The target is the YjbR protein from Glycomyces.

Target sequence: MGEVAAIADRIRNLIRSHPSFSEETPVEGAWVAATSAWSVNEHMAVMAREDGGLMVLVAKVDHAGFGAESGAHPIPMSARGFGGWIHVDAHGLASDGALAKWVQRGIDFAQTLPRIDDF

Starting nanobody, numbered sequentially along the chain: EVQLQESGGGLVQAGGSLRLSCAASGRTFRIDYIGWFRQAPGKEREFVAEIRWRSGITYYADSVKGRFTISRDNAKNTVYLQMNSLKPEDTAVYYCAAELIGRHLFGYWGQGTQVTVSS

All structures and binding outcomes here are predictions from modelled complexes, not measurements.

What would you expect R103D+L105R in the nanobody to do to the strength of binding?

Result: It is predicted to weaken binding greatly. In the starting CDR3 loop, R103 forms a salt bridge with target E24 and lies against target V27 and M44, while L105 rests on target W31 and W85. The changes put a negative charge near an acid and a positive one on a hydrophobic surface, either of which could explain why the model finds no reliable binding position. The starting design remains the current lead.

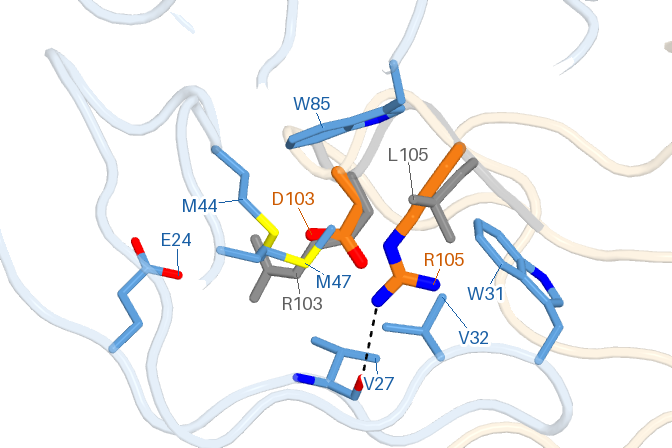
R103D and L105R, with old side chains in gray, new ones in orange, and target residues including E24, W31 and W85 in blue. These views use one predicted model apiece and draw its polar contacts as dashes; a bond that most other predictions lack is treated as absent in the text.

Does the E99L+G107F variant lose affinity for the target?

Result: Yes, predicted affinity falls sharply. Binder E99 pairs with target R80, a salt bridge that leucine cannot make. Binder G107 grazes the target loop from V27 to G29, where a phenyl ring may be hard to accommodate. No convincing complex emerges, and the two effects cannot be separated.

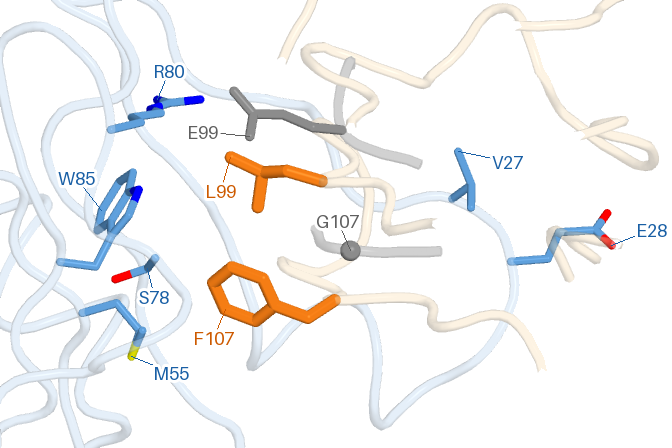
E99L and G107F, shown with target V27, E28 and R80.

How does I101R+Y108I alter the interaction between binder and target?

Result: The predicted interaction is enhanced, and this design becomes the current lead. Binder I101 sits against target I116, whereas its replacement arginine only brushes target E42, I116 and D117. At binder position 108, slight contact with target E28 becomes slight contact with V27 and E28. A positive charge near the acidic E42 and D117 may help, but these faint contacts do not clearly explain the gain.

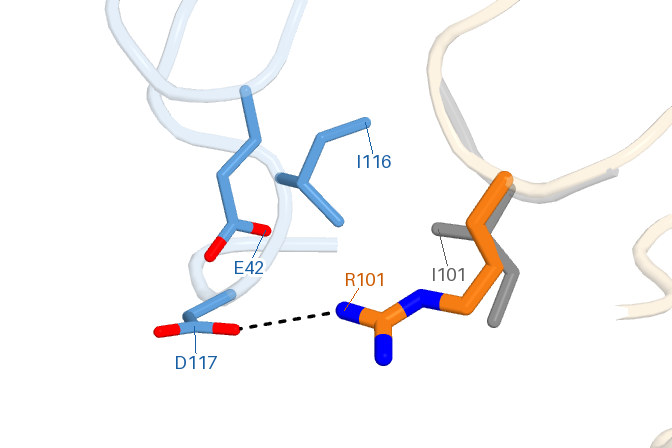
I101R beside target E42, I116 and D117.

True or false: R52K+F106I would boost the binder's affinity for the target?

Result: False; computed affinity goes down. Neither arginine nor lysine at CDR2 position 52 keeps in contact with the target. Binder F106 makes a backbone hydrogen bond to target W31, while I106 only skims target W31 and R80. The branched side chain may unsettle the local backbone, though an indirect effect of R52K is also possible.

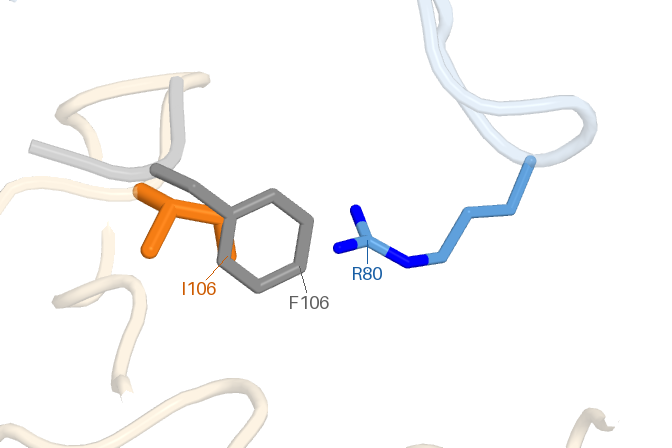
F106I, shown with target R80.

What effect on binding, if any, would you expect from R103K+H104L?

Result: Binding is predicted to be much weaker. Binder H104 hydrogen-bonds to target H43 and leans on L57, and both it and R103 make backbone hydrogen bonds to target W85. The variant has no dependable placement. Lysine keeps the charge but lacks arginine's broad hydrogen-bonding group, and leucine lacks histidine's polar ring, so either change could undo this arrangement.

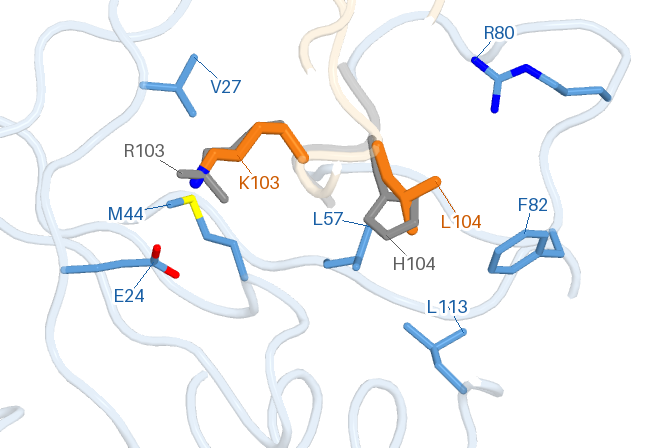
R103K and H104L among target E24, M44, L57 and F82.

Does the L100I+I108L variant lose affinity?

Result: Yes, the model predicts a loss. Binder position 100 gives up its light touch on target V27, while position 108 goes from grazing target V27 and E28 to resting against E28. Both changes only move a branch in the side chain, which suggests that shape matters here as well as hydrophobicity.

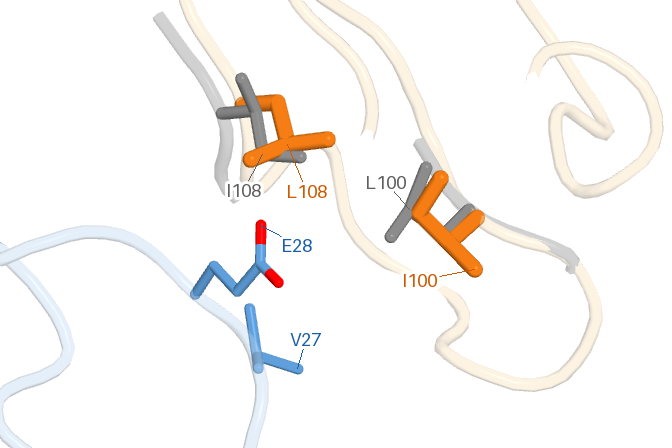
L100I and I108L near target V27 and E28.

How is the interaction affected by R103I+F106T?

Result: The modelled interaction is greatly diminished. Isoleucine cannot reproduce the salt bridge from binder R103 to target E24, and threonine introduces branching next to the backbone that bonds to target W31. Either could contribute to the binder no longer settling into a credible position.

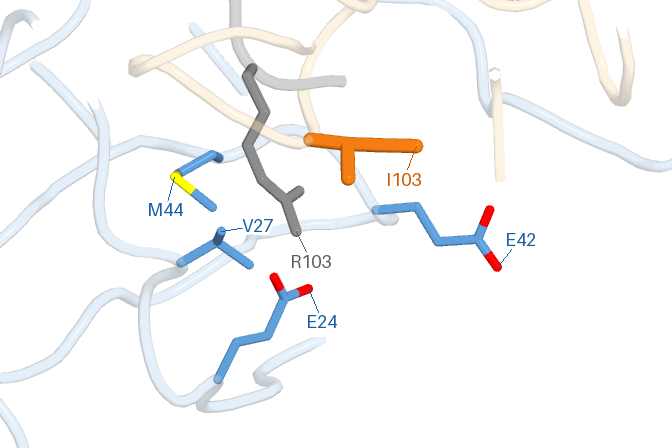
R103I with target E24, V27, E42 and M44.

True or false: E99Q+H104S would raise affinity?

Result: False; predicted affinity drops steeply. Glutamine is about the size of binder E99 but has no charge to pair with target R80. Serine can hydrogen-bond, yet is probably too short to reach target H43 and L57 as H104 does. No reliable complex forms, so staying polar at both positions appears insufficient.

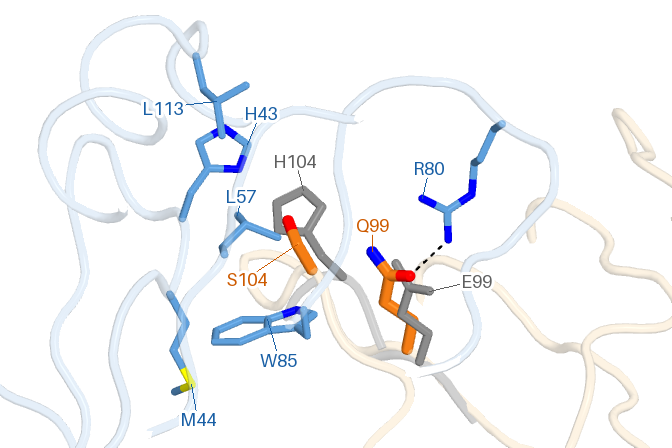
E99Q and H104S with target H43, L57 and R80.

What do you expect E50S+L105I to do to binding strength?

Result: It is predicted to weaken binding. In CDR2, E50 lies against target R80 and forms a salt bridge with it, and serine loses both contacts. Binder I105 keeps target W85 but trades W31 for V27. A new contact between binder F47 and target A79 apparently does not compensate.

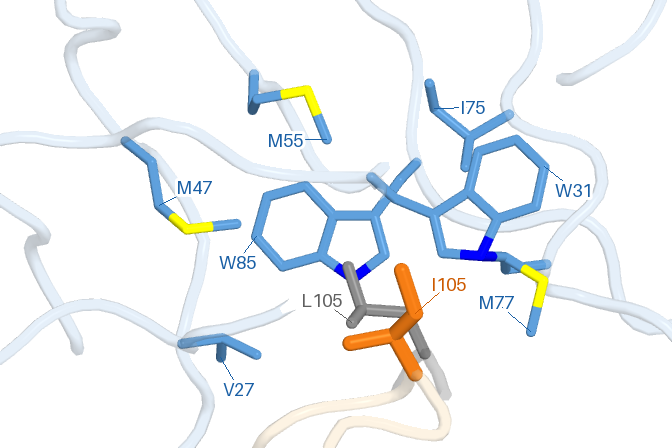
L105I among target V27, W31, M47 and W85.

Is affinity lost with L100I+G107L?

Result: Yes, the computed loss is large. In the current lead, L100 lightly touches target V27, and G107 passes close to target E28, G29 and W31. The variant cannot be placed with confidence. Leucine may fit poorly where glycine allows a close, flexible approach, though L100I could share the blame.

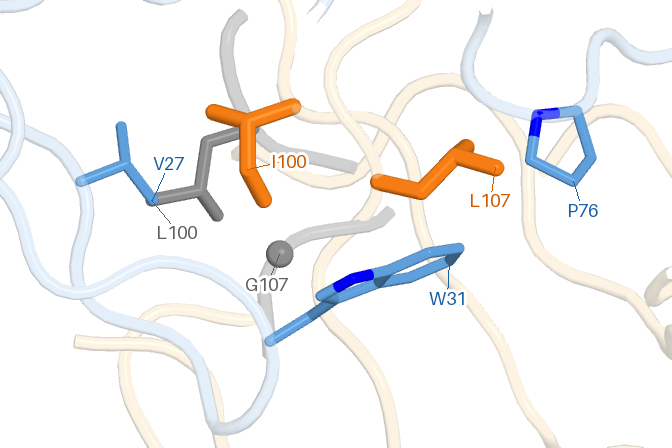
L100I and G107L with target V27, W31 and P76.

How does Y33R+L105I alter the interaction?

Result: The predicted interaction is diminished. In CDR1, Y33 lies against target R80, whereas R33 makes only glancing contact with target S78 and R80. An aromatic ring is a good partner for arginine, while a second positive charge may be repelled. Binder I105 retains target W31 and W85 and adds V27, so the contacts point toward Y33R without isolating it.

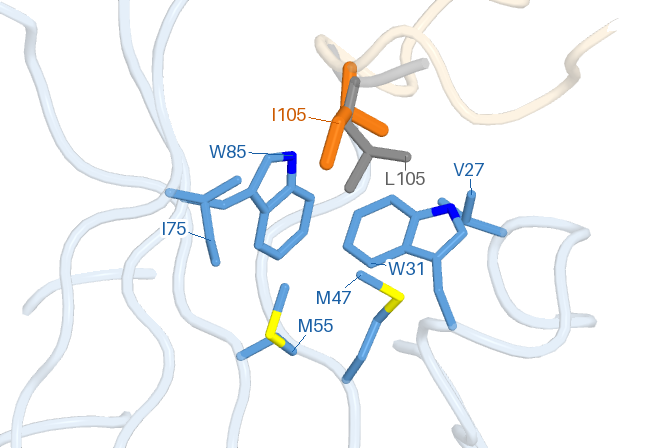
L105I beside target V27, W31 and W85.

True or false: Y59I+G102N would improve affinity?

Result: False; modelled affinity is far lower. Binder position 59 moves its contact from target A79 to R80. Binder N102 keeps glycine's backbone hydrogen bond with target M44, and also touches target E42 and bonds to its backbone. These added contacts do not explain the drop; the loop may need a backbone shape that glycine adopts more easily.

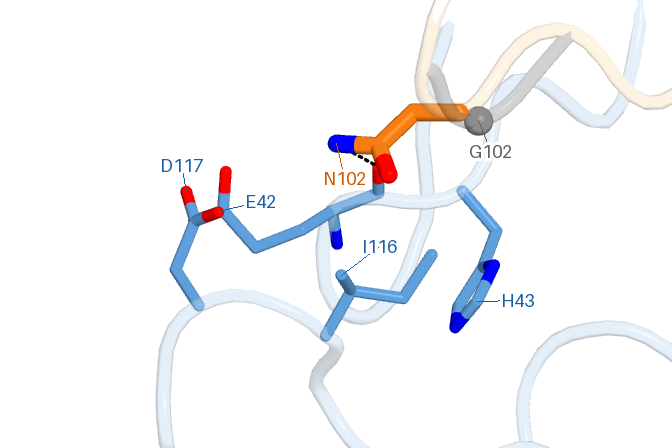
G102N near target E42, H43, I116 and D117.

What would you expect E50D+Y59V to do to binding, if anything?

Result: The prediction is weaker binding. Binder D50 preserves the salt bridge to target R80 but no longer lies snugly against it. Binder Y59 rests on target A79, while valine merely brushes R80. Both replacements are shorter, suggesting that this patch rewards reach as well as charge.

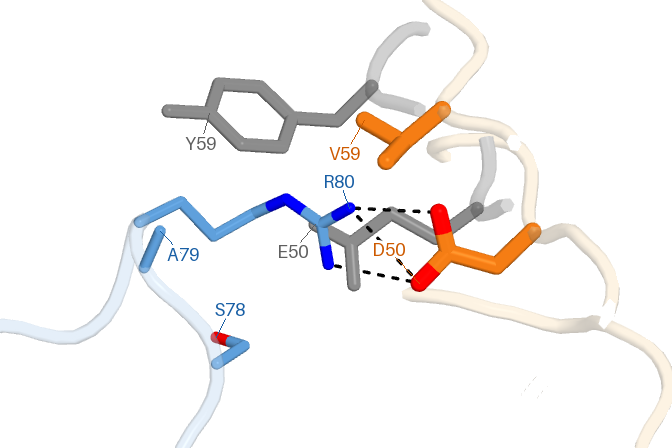
E50D and Y59V with target S78, A79 and R80.

Does the L105T+I108V variant lose affinity for the target?

Result: Yes, predicted affinity declines. Binder T105 still meets target W31 and W85 and adds V27, but a small polar residue probably suits these nonpolar neighbours less well than leucine. Shortening binder I108 to valine also removes its light contact with target V27 and E28.

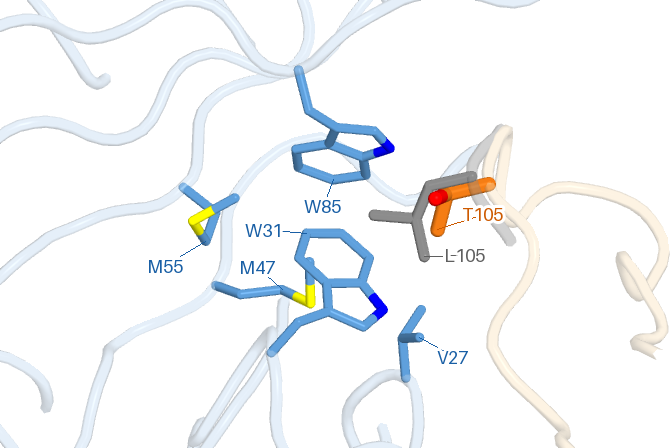
L105T among target V27, W31, M47, M55 and W85.

How does the interaction respond to L100E+G107H?

Result: The computed interaction is diminished. Binder E100 loses leucine's slight contact with target V27, while H107 settles against V27 in place of glycine's light contacts with target E28, G29 and W31. A side chain can therefore fit at 107, but lost flexibility, or the added negative charge near an acidic target loop, may outweigh the new contact.

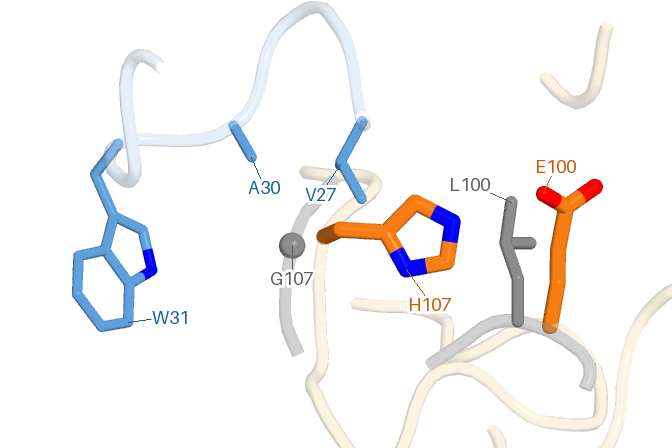
L100E and G107H with target V27, A30 and W31.

True or false: H104G+L105F would boost affinity?

Result: False; expected affinity goes down sharply. Glycine removes the binder side chain that engages target H43 and L57, and phenylalanine may be too bulky for leucine's place against target W31 and W85. With no trustworthy complex to inspect, both explanations remain tentative.

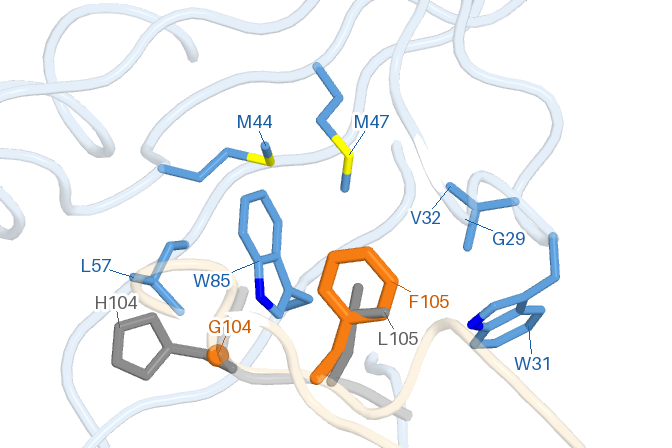
H104G and L105F with target W31, M44, L57 and W85.

What effect do you expect R30N+F106I to have on binding strength?

Result: Binding is predicted to weaken. CDR1 position 30 has no lasting target contact before or after. The binder shifts, and position 106 exchanges its backbone hydrogen bond to target W31 for contacts with target V32, M47, M55 and W85. Binder F37 now meets target P76 and M77, and binder F47 meets target S78, but binder L105 leaves target W85. The new contacts seem to be worth less than the arrangement they displace.

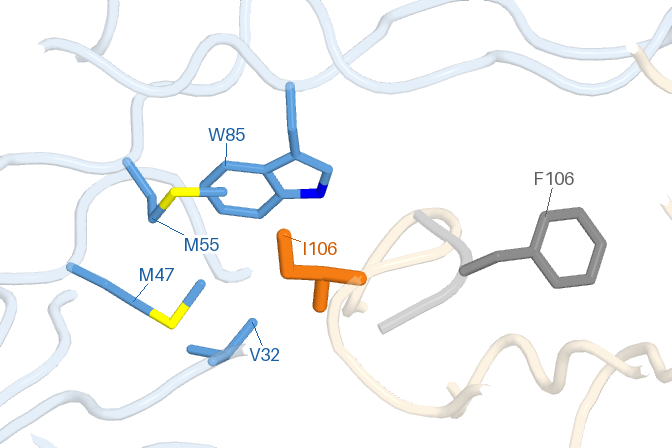
F106I with target V32, M47, M55 and W85, the old binder laid onto the new pose.

Does the I57T+F106Y variant lose affinity?

Result: No, it gains predicted affinity and becomes the current lead. Binder position 57 has no persistent target contact with either residue, and Y106 keeps both an aromatic ring and the backbone hydrogen bond to target W31. Elsewhere, binder R103 gains a salt bridge with target E28. A subtle adjustment of CDR3 may explain the improvement, but neither change can be credited alone.

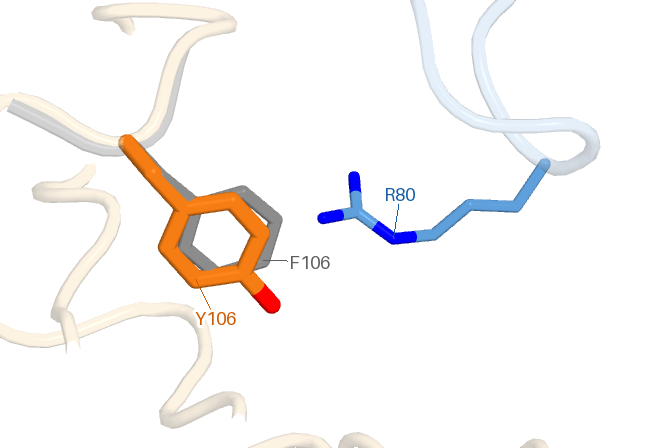
F106Y, shown with target R80.

How does Y33F+G102N alter the interaction between binder and target?

Result: The predicted interaction is greatly diminished. Binder F33 still lies against target R80, and N102 keeps the backbone bond to target M44 while adding contact with I116. Binder R103 gains target V27 and binder H104 rests against target H43, but R103 loses its contact and salt bridge with target E28. Binder G107 also loses the backbone hydrogen bond it makes to target G29 in the current lead. Both designs containing G102N fare much worse, which suggests that glycine matters here, although each has a second change.

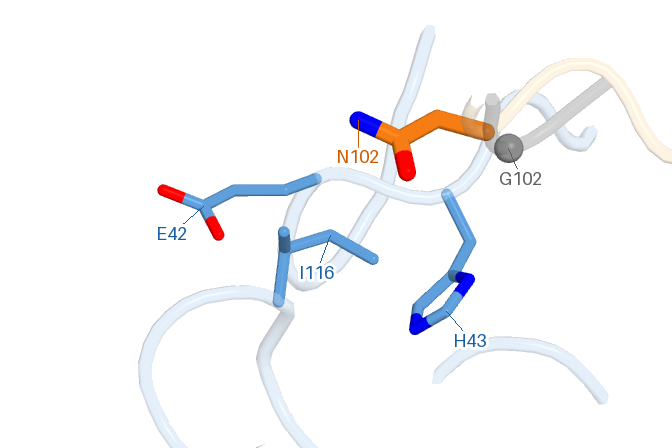
G102N beside target E42, H43 and I116.

The best design overall carries I57T+I101R+F106Y+Y108I. It is predicted to bind far better than the starting nanobody, with moderate confidence in the modelled interface.

Final sequence: EVQLQESGGGLVQAGGSLRLSCAASGRTFRIDYIGWFRQAPGKEREFVAEIRWRSGTTYYADSVKGRFTISRDNAKNTVYLQMNSLKPEDTAVYYCAAELRGRHLYGIWGQGTQVTVSS

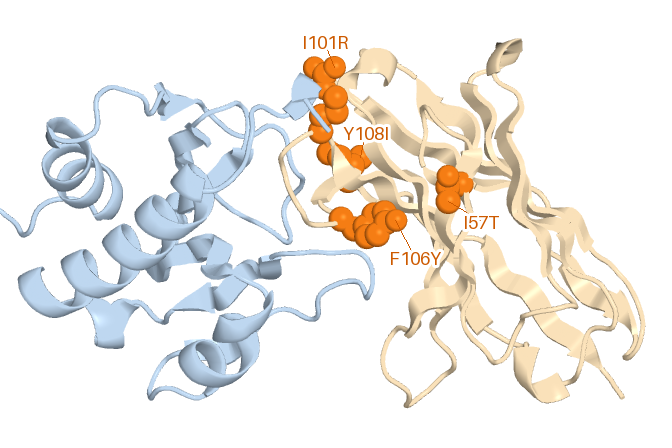
The whole final complex, with the target in pale blue, the binder in pale orange and side chains that differ from the start as orange spheres.

For this target, the predictions favor a binder whose CDR3 carries most of the interface, making backbone hydrogen bonds to target M44, W85, W31 and G29. Within that loop they favor arginine at 103 to pair with target E24 and E28, histidine at 104 to bond with target H43 and lie against L57 and F82, and leucine at 105 against target W31 and W85. A second anchor surrounds target R80, where the preferred binder residues are glutamates at 50 and 99 and an aromatic ring at 33.

Around these anchors, the predictions favor glycine at binder positions 102 and 107 and an aromatic residue at 106. The gains come as pairs, R101 with I108 and T57 with Y106, so their individual contributions are unknown. The predictions argue against removing or shortening the acids around target R80, replacing binder R103, H104 or L105, adding side chains to those glycines, or putting isoleucine or threonine at 106. An extra contact is not enough on its own, since several designs add one and still lose predicted affinity.